The target is a VapC family toxin from a type II toxin-antitoxin system in Burkholderiales.

Target sequence: MCSTPTSCRNSGTAKPNPSAAVREWAASVPQSSFFLSAITVLELETGILRLERREPPQGGALRRWFDGLRDAFDGRILPFDDRAAMLCAPMHVPDPKDYRDAMIAATAIAHRFTLVTRNVRDFEQTAVKLFDPWTGGR

Starting minibinder: QPVLFDIDYPPEDEDYNEEDDEIFEVRNKKGEVIMFILNSKGGPTIGPKVELTEEEKKEKKKLFRALFKELRR

Structure prediction before any mutation:
Amino acid sequence: MCSTPTSCRNSGTAKPNPSAAVREWAASVPQSSFFLSAITVLELETGILRLERREPPQGGALRRWFDGLRDAFDGRILPFDDRAAMLCAPMHVPDPKDYRDAMIAATAIAHRFTLVTRNVRDFEQTAVKLFDPWTGGR
Amino acid sequence: QPVLFDIDYPPEDEDYNEEDDEIFEVRNKKGEVIMFILNSKGGPTIGPKVELTEEEKKEKKKLFRALFKELRR
Repeated sequence: MCSTPTSCRNSGTAKPNPSAAVREWAASVPQSSFFLSAITVLELETGILRLERREPPQGGALRRWFDGLRDAFDGRILPFDDRAAMLCAPMHVPDPKDYRDAMIAATAIAHRFTLVTRNVRDFEQTAVKLFDPWTGGR
Repeated sequence: QPVLFDIDYPPEDEDYNEEDDEIFEVRNKKGEVIMFILNSKGGPTIGPKVELTEEEKKEKKKLFRALFKELRR
């Protein structure tokens, strides 16, 4: 039945498409309302630098993408500053937490922004406001 | 209502099926593509505005999977 590569898909069965919720939400929000954390920029740059060493063609392609992303978010990349650091520190005590998650949450809290993420579990123990566009804000 | 957008990939312990990865176009009210989102269990990845062919989408998925592997290390 599905032995041929081009005909294995069941085109007659509709699958749930959670991406429709993400597309509708993103279309409802002005582009100027989207921000990134400097921690996200740090992580992406780190990963791209690593990939440029191991897989130069892939690293180069991602470098070009990342340059475009930074340009698109120019003026909308939030710093990790003193206020965010003071909010972040308690998240690591008494039990260590993933530093990137805590720093990102603290940045959002410091600016009173909602953190938009699919990985709500990573942030549930923080005071950050969360929104998961894949589930429509659940 | 400004938002901070998290670009992240979950820890390796979570179920991951690369057949669930999709690249989606996000359009404004004028119909213009304003960003791309890689739909993976690790969360969306936002890219620059471009119209992509199916081959370009497939290649972009491979690039972002490689990047997320580096981020999980």

All structures and binding outcomes here are predictions from modelled interfaces, not measurements.

## Variant 1: I34Y

The binder's Ile34, in strand 3, rested against target Gln31. Tyrosine was predicted to be tolerated, and the starting design stayed. The ring reached target Gly68 instead, apparently trading one small contact for another.

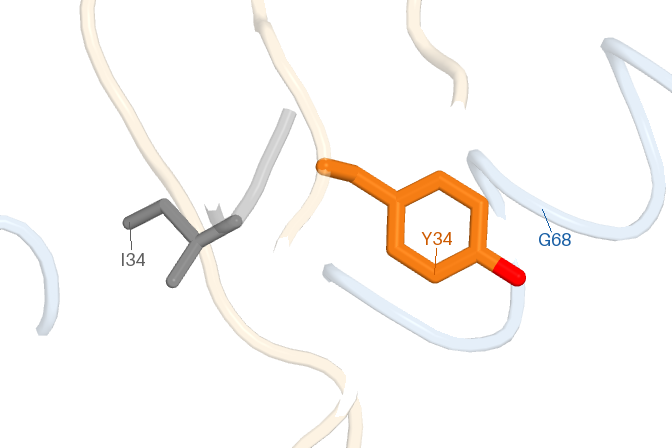
I34Y near target Gly68, with the old binder laid onto the new pose (old side chain gray, new one orange, target residues blue). Only one of the repeated predictions is pictured each time, with dashes for its possible hydrogen bonds; the description keeps to bonds found in a majority of the models.

## Variant 2: F5V

In binder strand 1, Phe5 touched target Trp25 and Val116 and paired its backbone with target Phe35. Predicted binding was about the same with valine, which was not adopted. Val5 kept the pairing and met target Phe34, suggesting that a smaller hydrophobic residue suffices.

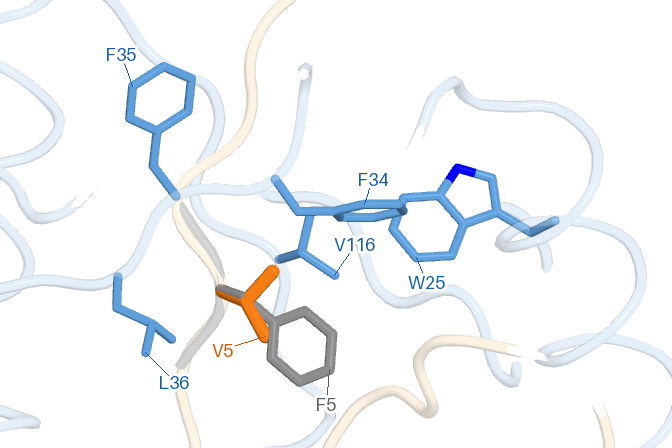
F5V among target Trp25, Phe34, Phe35 and Val116.

## Variant 3: R27F+I37W

Binder Arg27 (strand 2) grazed target Ala27, while binder Ile37 (strand 3) lay against target Trp134. The pair was neutral by the score and was left behind. Phe27 only brushed target Gln31 and Trp37 kept the same partner, so the larger rings seemed to add little.

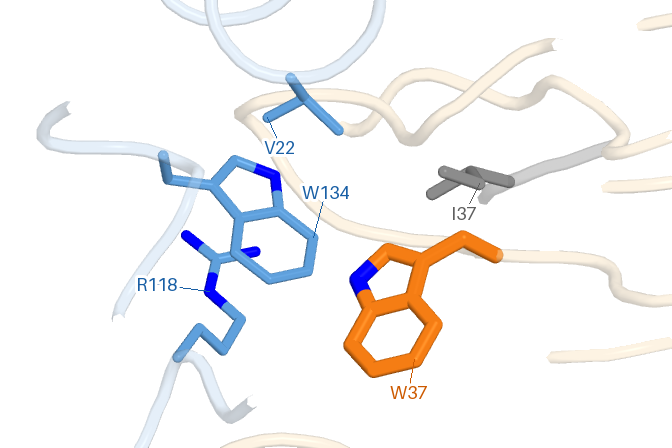
I37W beside target Val22, Arg118 and Trp134.

## Variant 4: F36Y+K60Q

Neither Phe36 in the binder's strand 3 nor Lys60 in its helix had a lasting target contact. This variant outperformed the start in silico and became the best design so far. Tyr36 hydrogen-bonded to target Trp65, which Gln60 just grazed. The added hydroxyl is a plausible cause, but neither edit was tested alone.

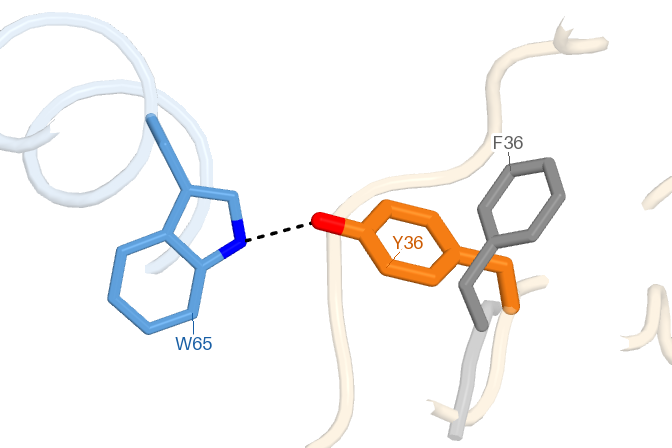
F36Y next to target Trp65.

## Variant 5: L4K+V26F

Binder Leu4, in strand 1, nestled among target residues including Phe35, Leu36, Ala108, Phe113 and Leu115. Binder Val26, in strand 2, touched target Ala26 and Ala27. Predicted binding was far weaker, and the binder could not be placed reliably. Burying a charge in a hydrophobic pocket is a likely cost, although Phe26 may have contributed.

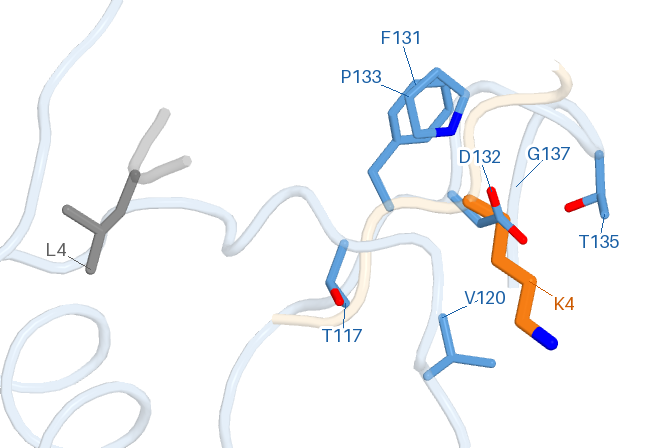
L4K laid onto the earlier design's pose, with target residues including Thr117, Val120 and Phe131.

## Variant 6: E70W

Glu70, in the binder's helix, formed a salt bridge with target Arg54, touched target Arg50 and Leu51, and made a backbone hydrogen bond to Arg50. Tryptophan was predicted to be severely damaging. No trustworthy pose emerged, perhaps because a bulky neutral ring is a poor partner for these arginines.

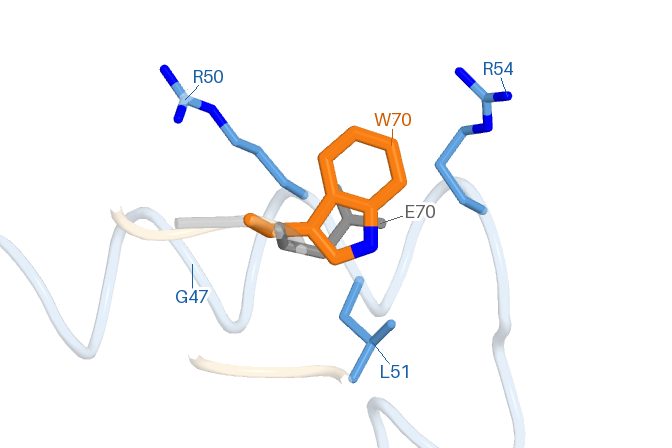
E70W with target Gly47, Arg50, Leu51 and Arg54.

## Variant 7: F5E

In the best design so far, binder Phe5 sat against target Trp25, Phe34 and Val116. Glutamate was far inferior by the score and left the binding mode uncertain. Since valine was tolerated, the likely problem was a charge on a nonpolar surface more than the missing ring.

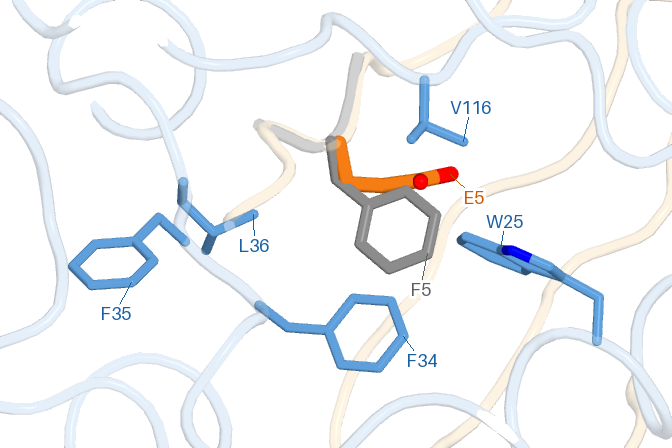
F5E amid target Trp25, Phe34, Phe35 and Val116.

## Variant 8: I34F+L71Y

Binder Ile34 only skimmed target Gln31, and Leu71, late in the binder's helix, touched target Gly47. The variant underperformed in silico. Phe34 contacted target Gln31, Ala72 and Phe73, and Tyr71 met target Glu43, but binder Val26 and Pro48 lost target Ala27 and Gly68, respectively. The rings may have disturbed the fit, though their effects cannot be separated.

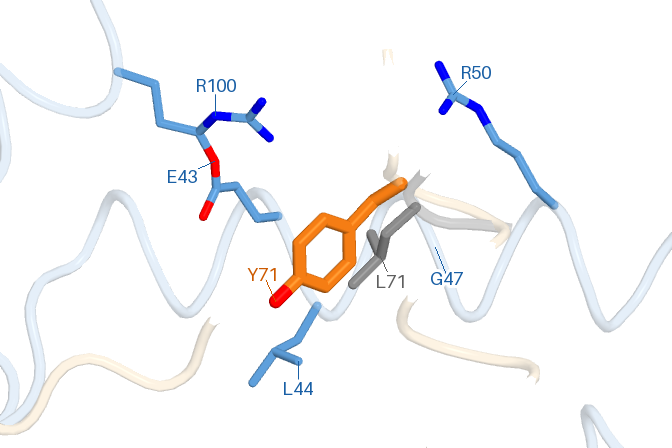
L71Y near target Glu43, Leu44 and Gly47.

## Variant 9: E70K

This edit reversed the charge of binder Glu70, the salt-bridge partner of target Arg54. It was predicted to impair binding greatly. The pose was too uncertain to interpret, but repulsion from target Arg50 and Arg54 is a reasonable guess.

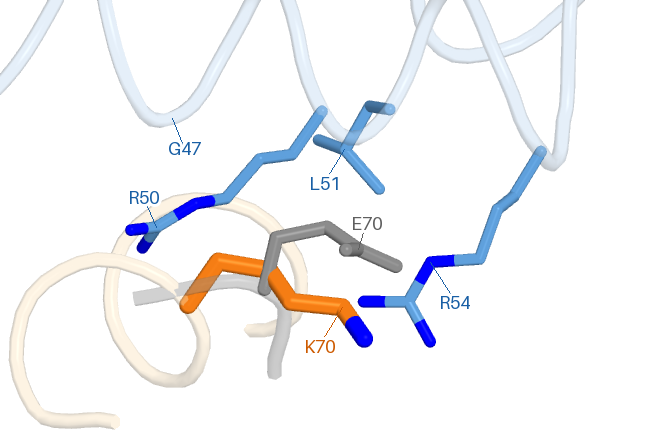
E70K alongside target Arg50, Leu51 and Arg54.

## Variant 10: V3M+R73L

Val3, in binder strand 1, touched target Phe34 and Val116 and paired its backbone with target Ser33 and Phe35. The binder's terminal Arg73 lay near the like-charged target Arg54. Predicted binding was weaker after the edits. Met3 kept the pairing but exchanged target Phe34 for Trp25, while Leu73 grazed target Arg50. Any relief of charge repulsion was apparently outweighed, and the contacts do not show by what.

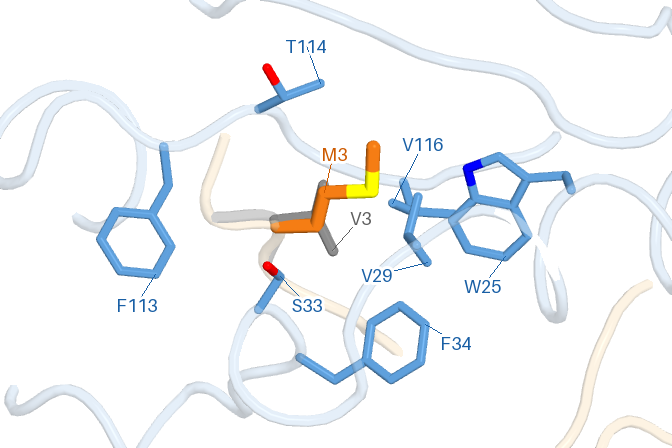
V3M with target Trp25, Ser33, Phe34 and Val116.

## Variant 11: E70N

Binder Glu70, lying against target Arg50, Leu51 and Arg54, became a shorter, neutral amide. The result was inferior by the score, though less so than with tryptophan or lysine. There was no dependable pose, but polarity alone seemed unable to replace the carboxylate.

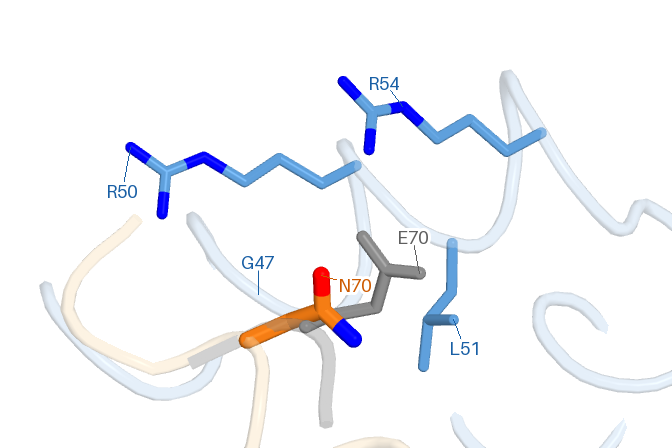
E70N beside target Arg50, Leu51 and Arg54.

## Variant 12: K49G

Lys49, in the binder loop after strand 4, made only glancing contact with target Gln31. With glycine, predicted binding was far stronger, and the edit was carried forward. Gly49 had no steady partner, but binder Ile7 gained target Leu44, and binder Tyr9 packed against and hydrogen-bonded to target Glu43. Glycine's backbone freedom may have let the binder settle differently, despite some contacts lost elsewhere.

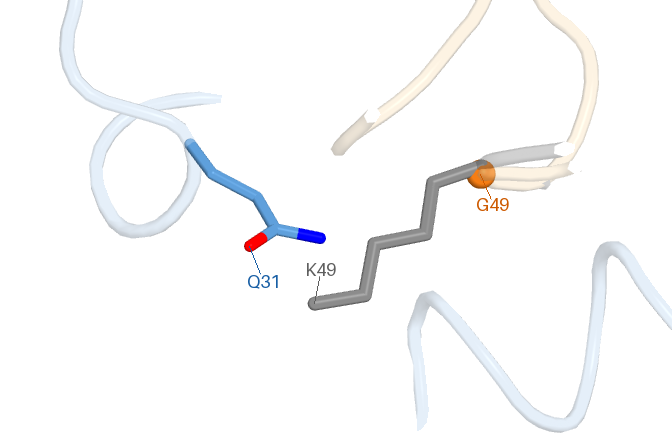
K49G near target Gln31.

## Variant 13: V3E+N39I

Binder Val3 leaned on target Phe34 and Val116, and Asn39 in binder strand 3 hydrogen-bonded to target Trp134. The pair badly underperformed the best design so far in silico. Glu3 kept its backbone bonds but lost Phe34, while Ile39 gave up the hydrogen bond and touched target Arg23. Either a charge beside hydrophobic residues or the lost bond could be responsible.

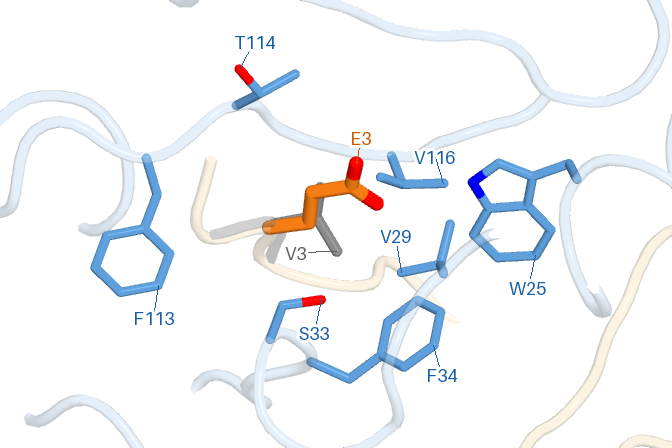
V3E among target Ser33, Phe34 and Val116.

## Variant 14: E70L

Binder Glu70 still bridged to target Arg54 and touched target Arg50 and Leu51. Leucine was predicted to be highly damaging. Only the Leu51 contact survived. Together with the other replacements here, this suggests that the negative charge matters more than nonpolar packing.

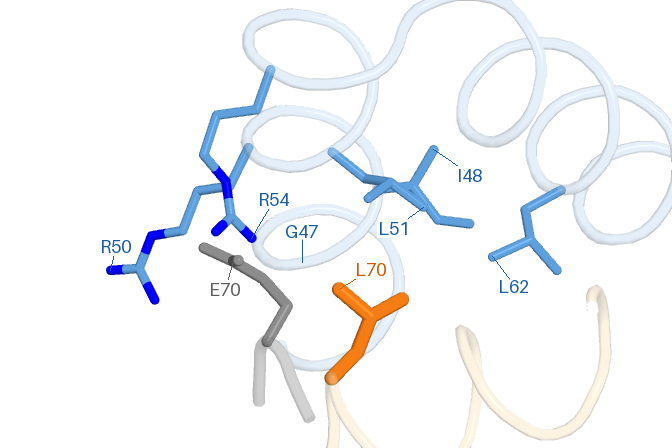
E70L with target Arg50, Leu51, Arg54 and their neighbours.

## Variant 15: I46V

Ile46, in binder strand 4, pressed against target Phe34 and Phe73. Trimming it to valine made predicted binding much weaker. Val46 reached neither ring and merely brushed target Trp65, and binder Ile7 lost target Leu44. Isoleucine's extra carbon probably provides the reach this aromatic patch requires.

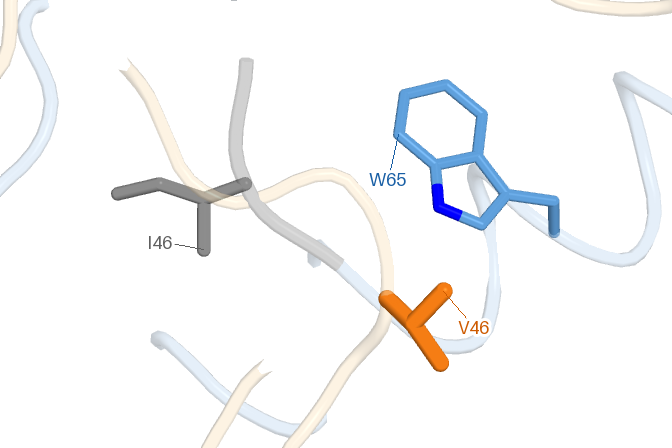
I46V near target Trp65, with the old binder laid onto the new pose.

## Variant 16: E19Y

Glu19 sat in a binder loop with no persistent target contact. The tyrosine variant was far inferior by the score. Tyr19 found no partner either, yet binder Asp8 lost its salt bridge to target Arg100 and binder Ile7 lost target Leu44. Contacts at the edited position do not explain the result.

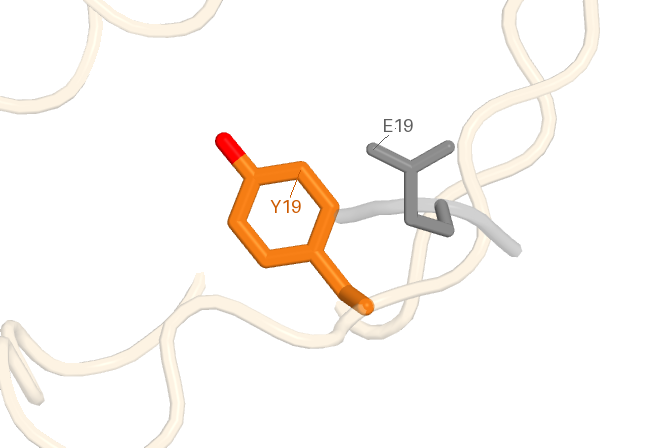
E19Y, with the old binder laid onto the new pose and no target residue close enough to draw.

## Variant 17: P44S

Pro44, in binder strand 4, lay against target Arg118 and Trp134. Serine was predicted to improve binding and joined the best design so far. Ser44 kept only Trp134, while binder Asp8 switched its salt bridge from target Arg100 to Arg118 and was no longer close to the like-charged target Asp122. Removing the proline ring may have freed Arg118 for this pairing.

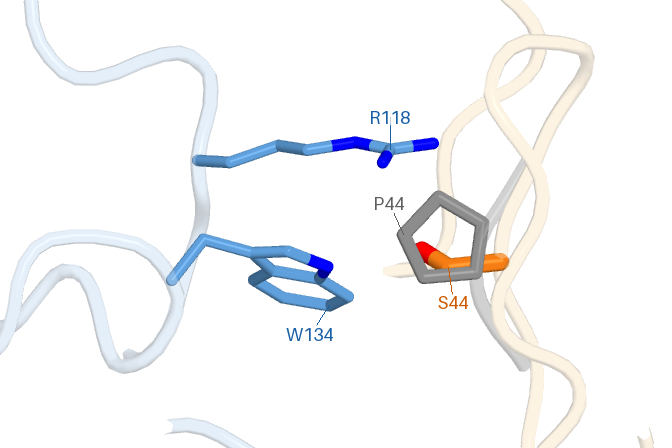
P44S beside target Arg118 and Trp134.

## Variant 18: D6F+K41M

Binder Asp6, just past strand 1, formed a salt bridge with target Arg100 and a hydrogen bond with target Thr117. Lys41, in a binder loop, grazed target Arg118. Together the edits were predicted to impair binding severely. Phe6 gained packing on target residues including Ile104 and Leu115 but lost both of those polar links, and Met41 had no steady contact. The extra packing probably could not repay that loss, although D6F was not tested alone.

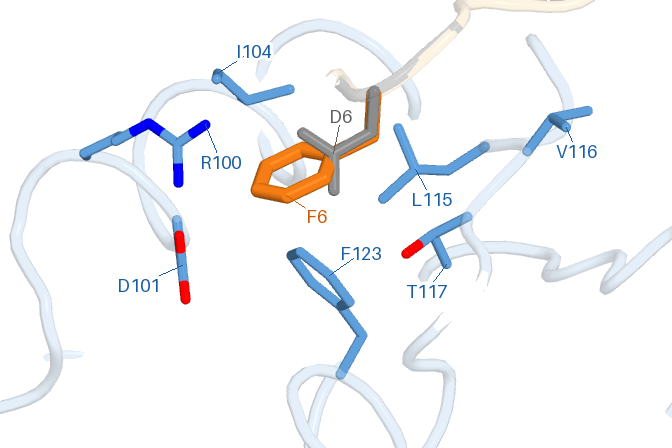
D6F among target Arg100, Ile104, Leu115, Thr117 and Phe123.

## Variant 19: L4S

Binder Leu4 filled the target pocket lined by Phe35, Leu78, Phe113, Leu115 and their neighbours. Serine underperformed by a wide margin in silico. Backbone bonds to target Thr114 and Val116 remained, but all of the position's packing vanished, implying that strand pairing is not enough without a hydrophobic anchor.

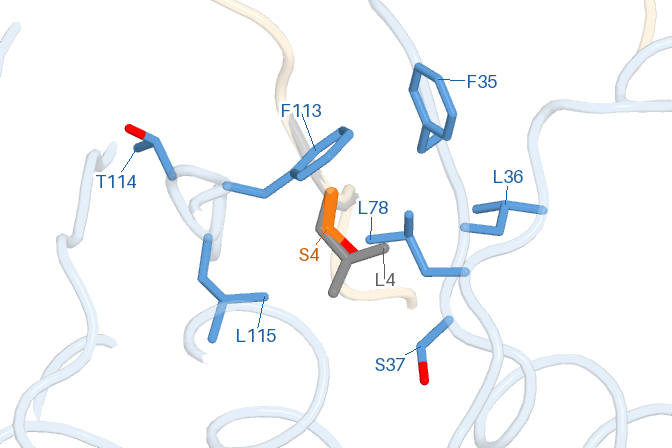
L4S with target Phe35, Leu78, Phe113 and Leu115.

## The overall best and what the predictions favor

The best design carried F36Y+K60Q+K49G+P44S, with a confidently modelled interface and far stronger predicted binding than the start.

Final sequence: QPVLFDIDYPPEDEDYNEEDDEIFEVRNKKGEVIMYILNSKGGSTIGPGVELTEEEKKEQKKLFRALFKELRR

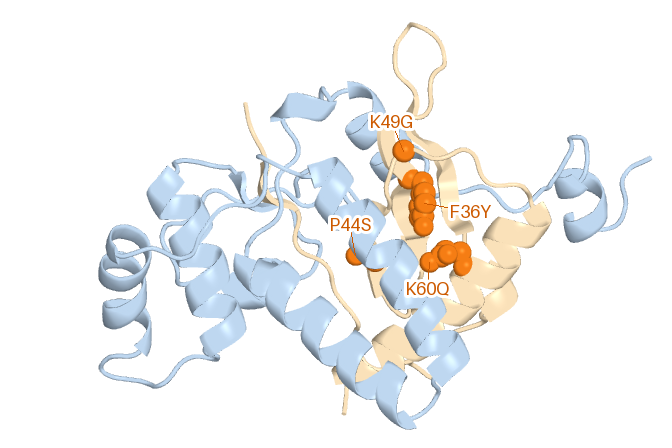
The whole final complex, with the target pale blue, the binder pale orange and side chains that differ from the start as orange spheres.

The predictions favor a binder strand that pairs with target Ser33 and Phe35 on one side and Thr114 and Val116 on the other. Its side chains are best kept hydrophobic: valine at 3, a pocket-filling leucine at 4, and phenylalanine or valine at 5. Binder Ile46 adds packing against target Phe34 and Phe73.

Around this core, they favor acids facing arginines, with binder Asp6, Asp8 and Glu70 meeting target Arg100, Arg118 and Arg54, respectively. The evidence is firmest for Glu70. Binder Tyr36 and Asn39 supply hydrogen bonds to target Trp65 and Trp134, while the binder's small Ser44 and Gly49 appear to help indirectly.

The predictions argue against charges at binder positions 3 to 5, shrinking Leu4 or Ile46, and removing the acid at 70. Aromatic bulk is no shortcut either: new rings were neutral at best, and tyrosine in place of binder Glu19 was predicted to be very damaging even without a steady target contact.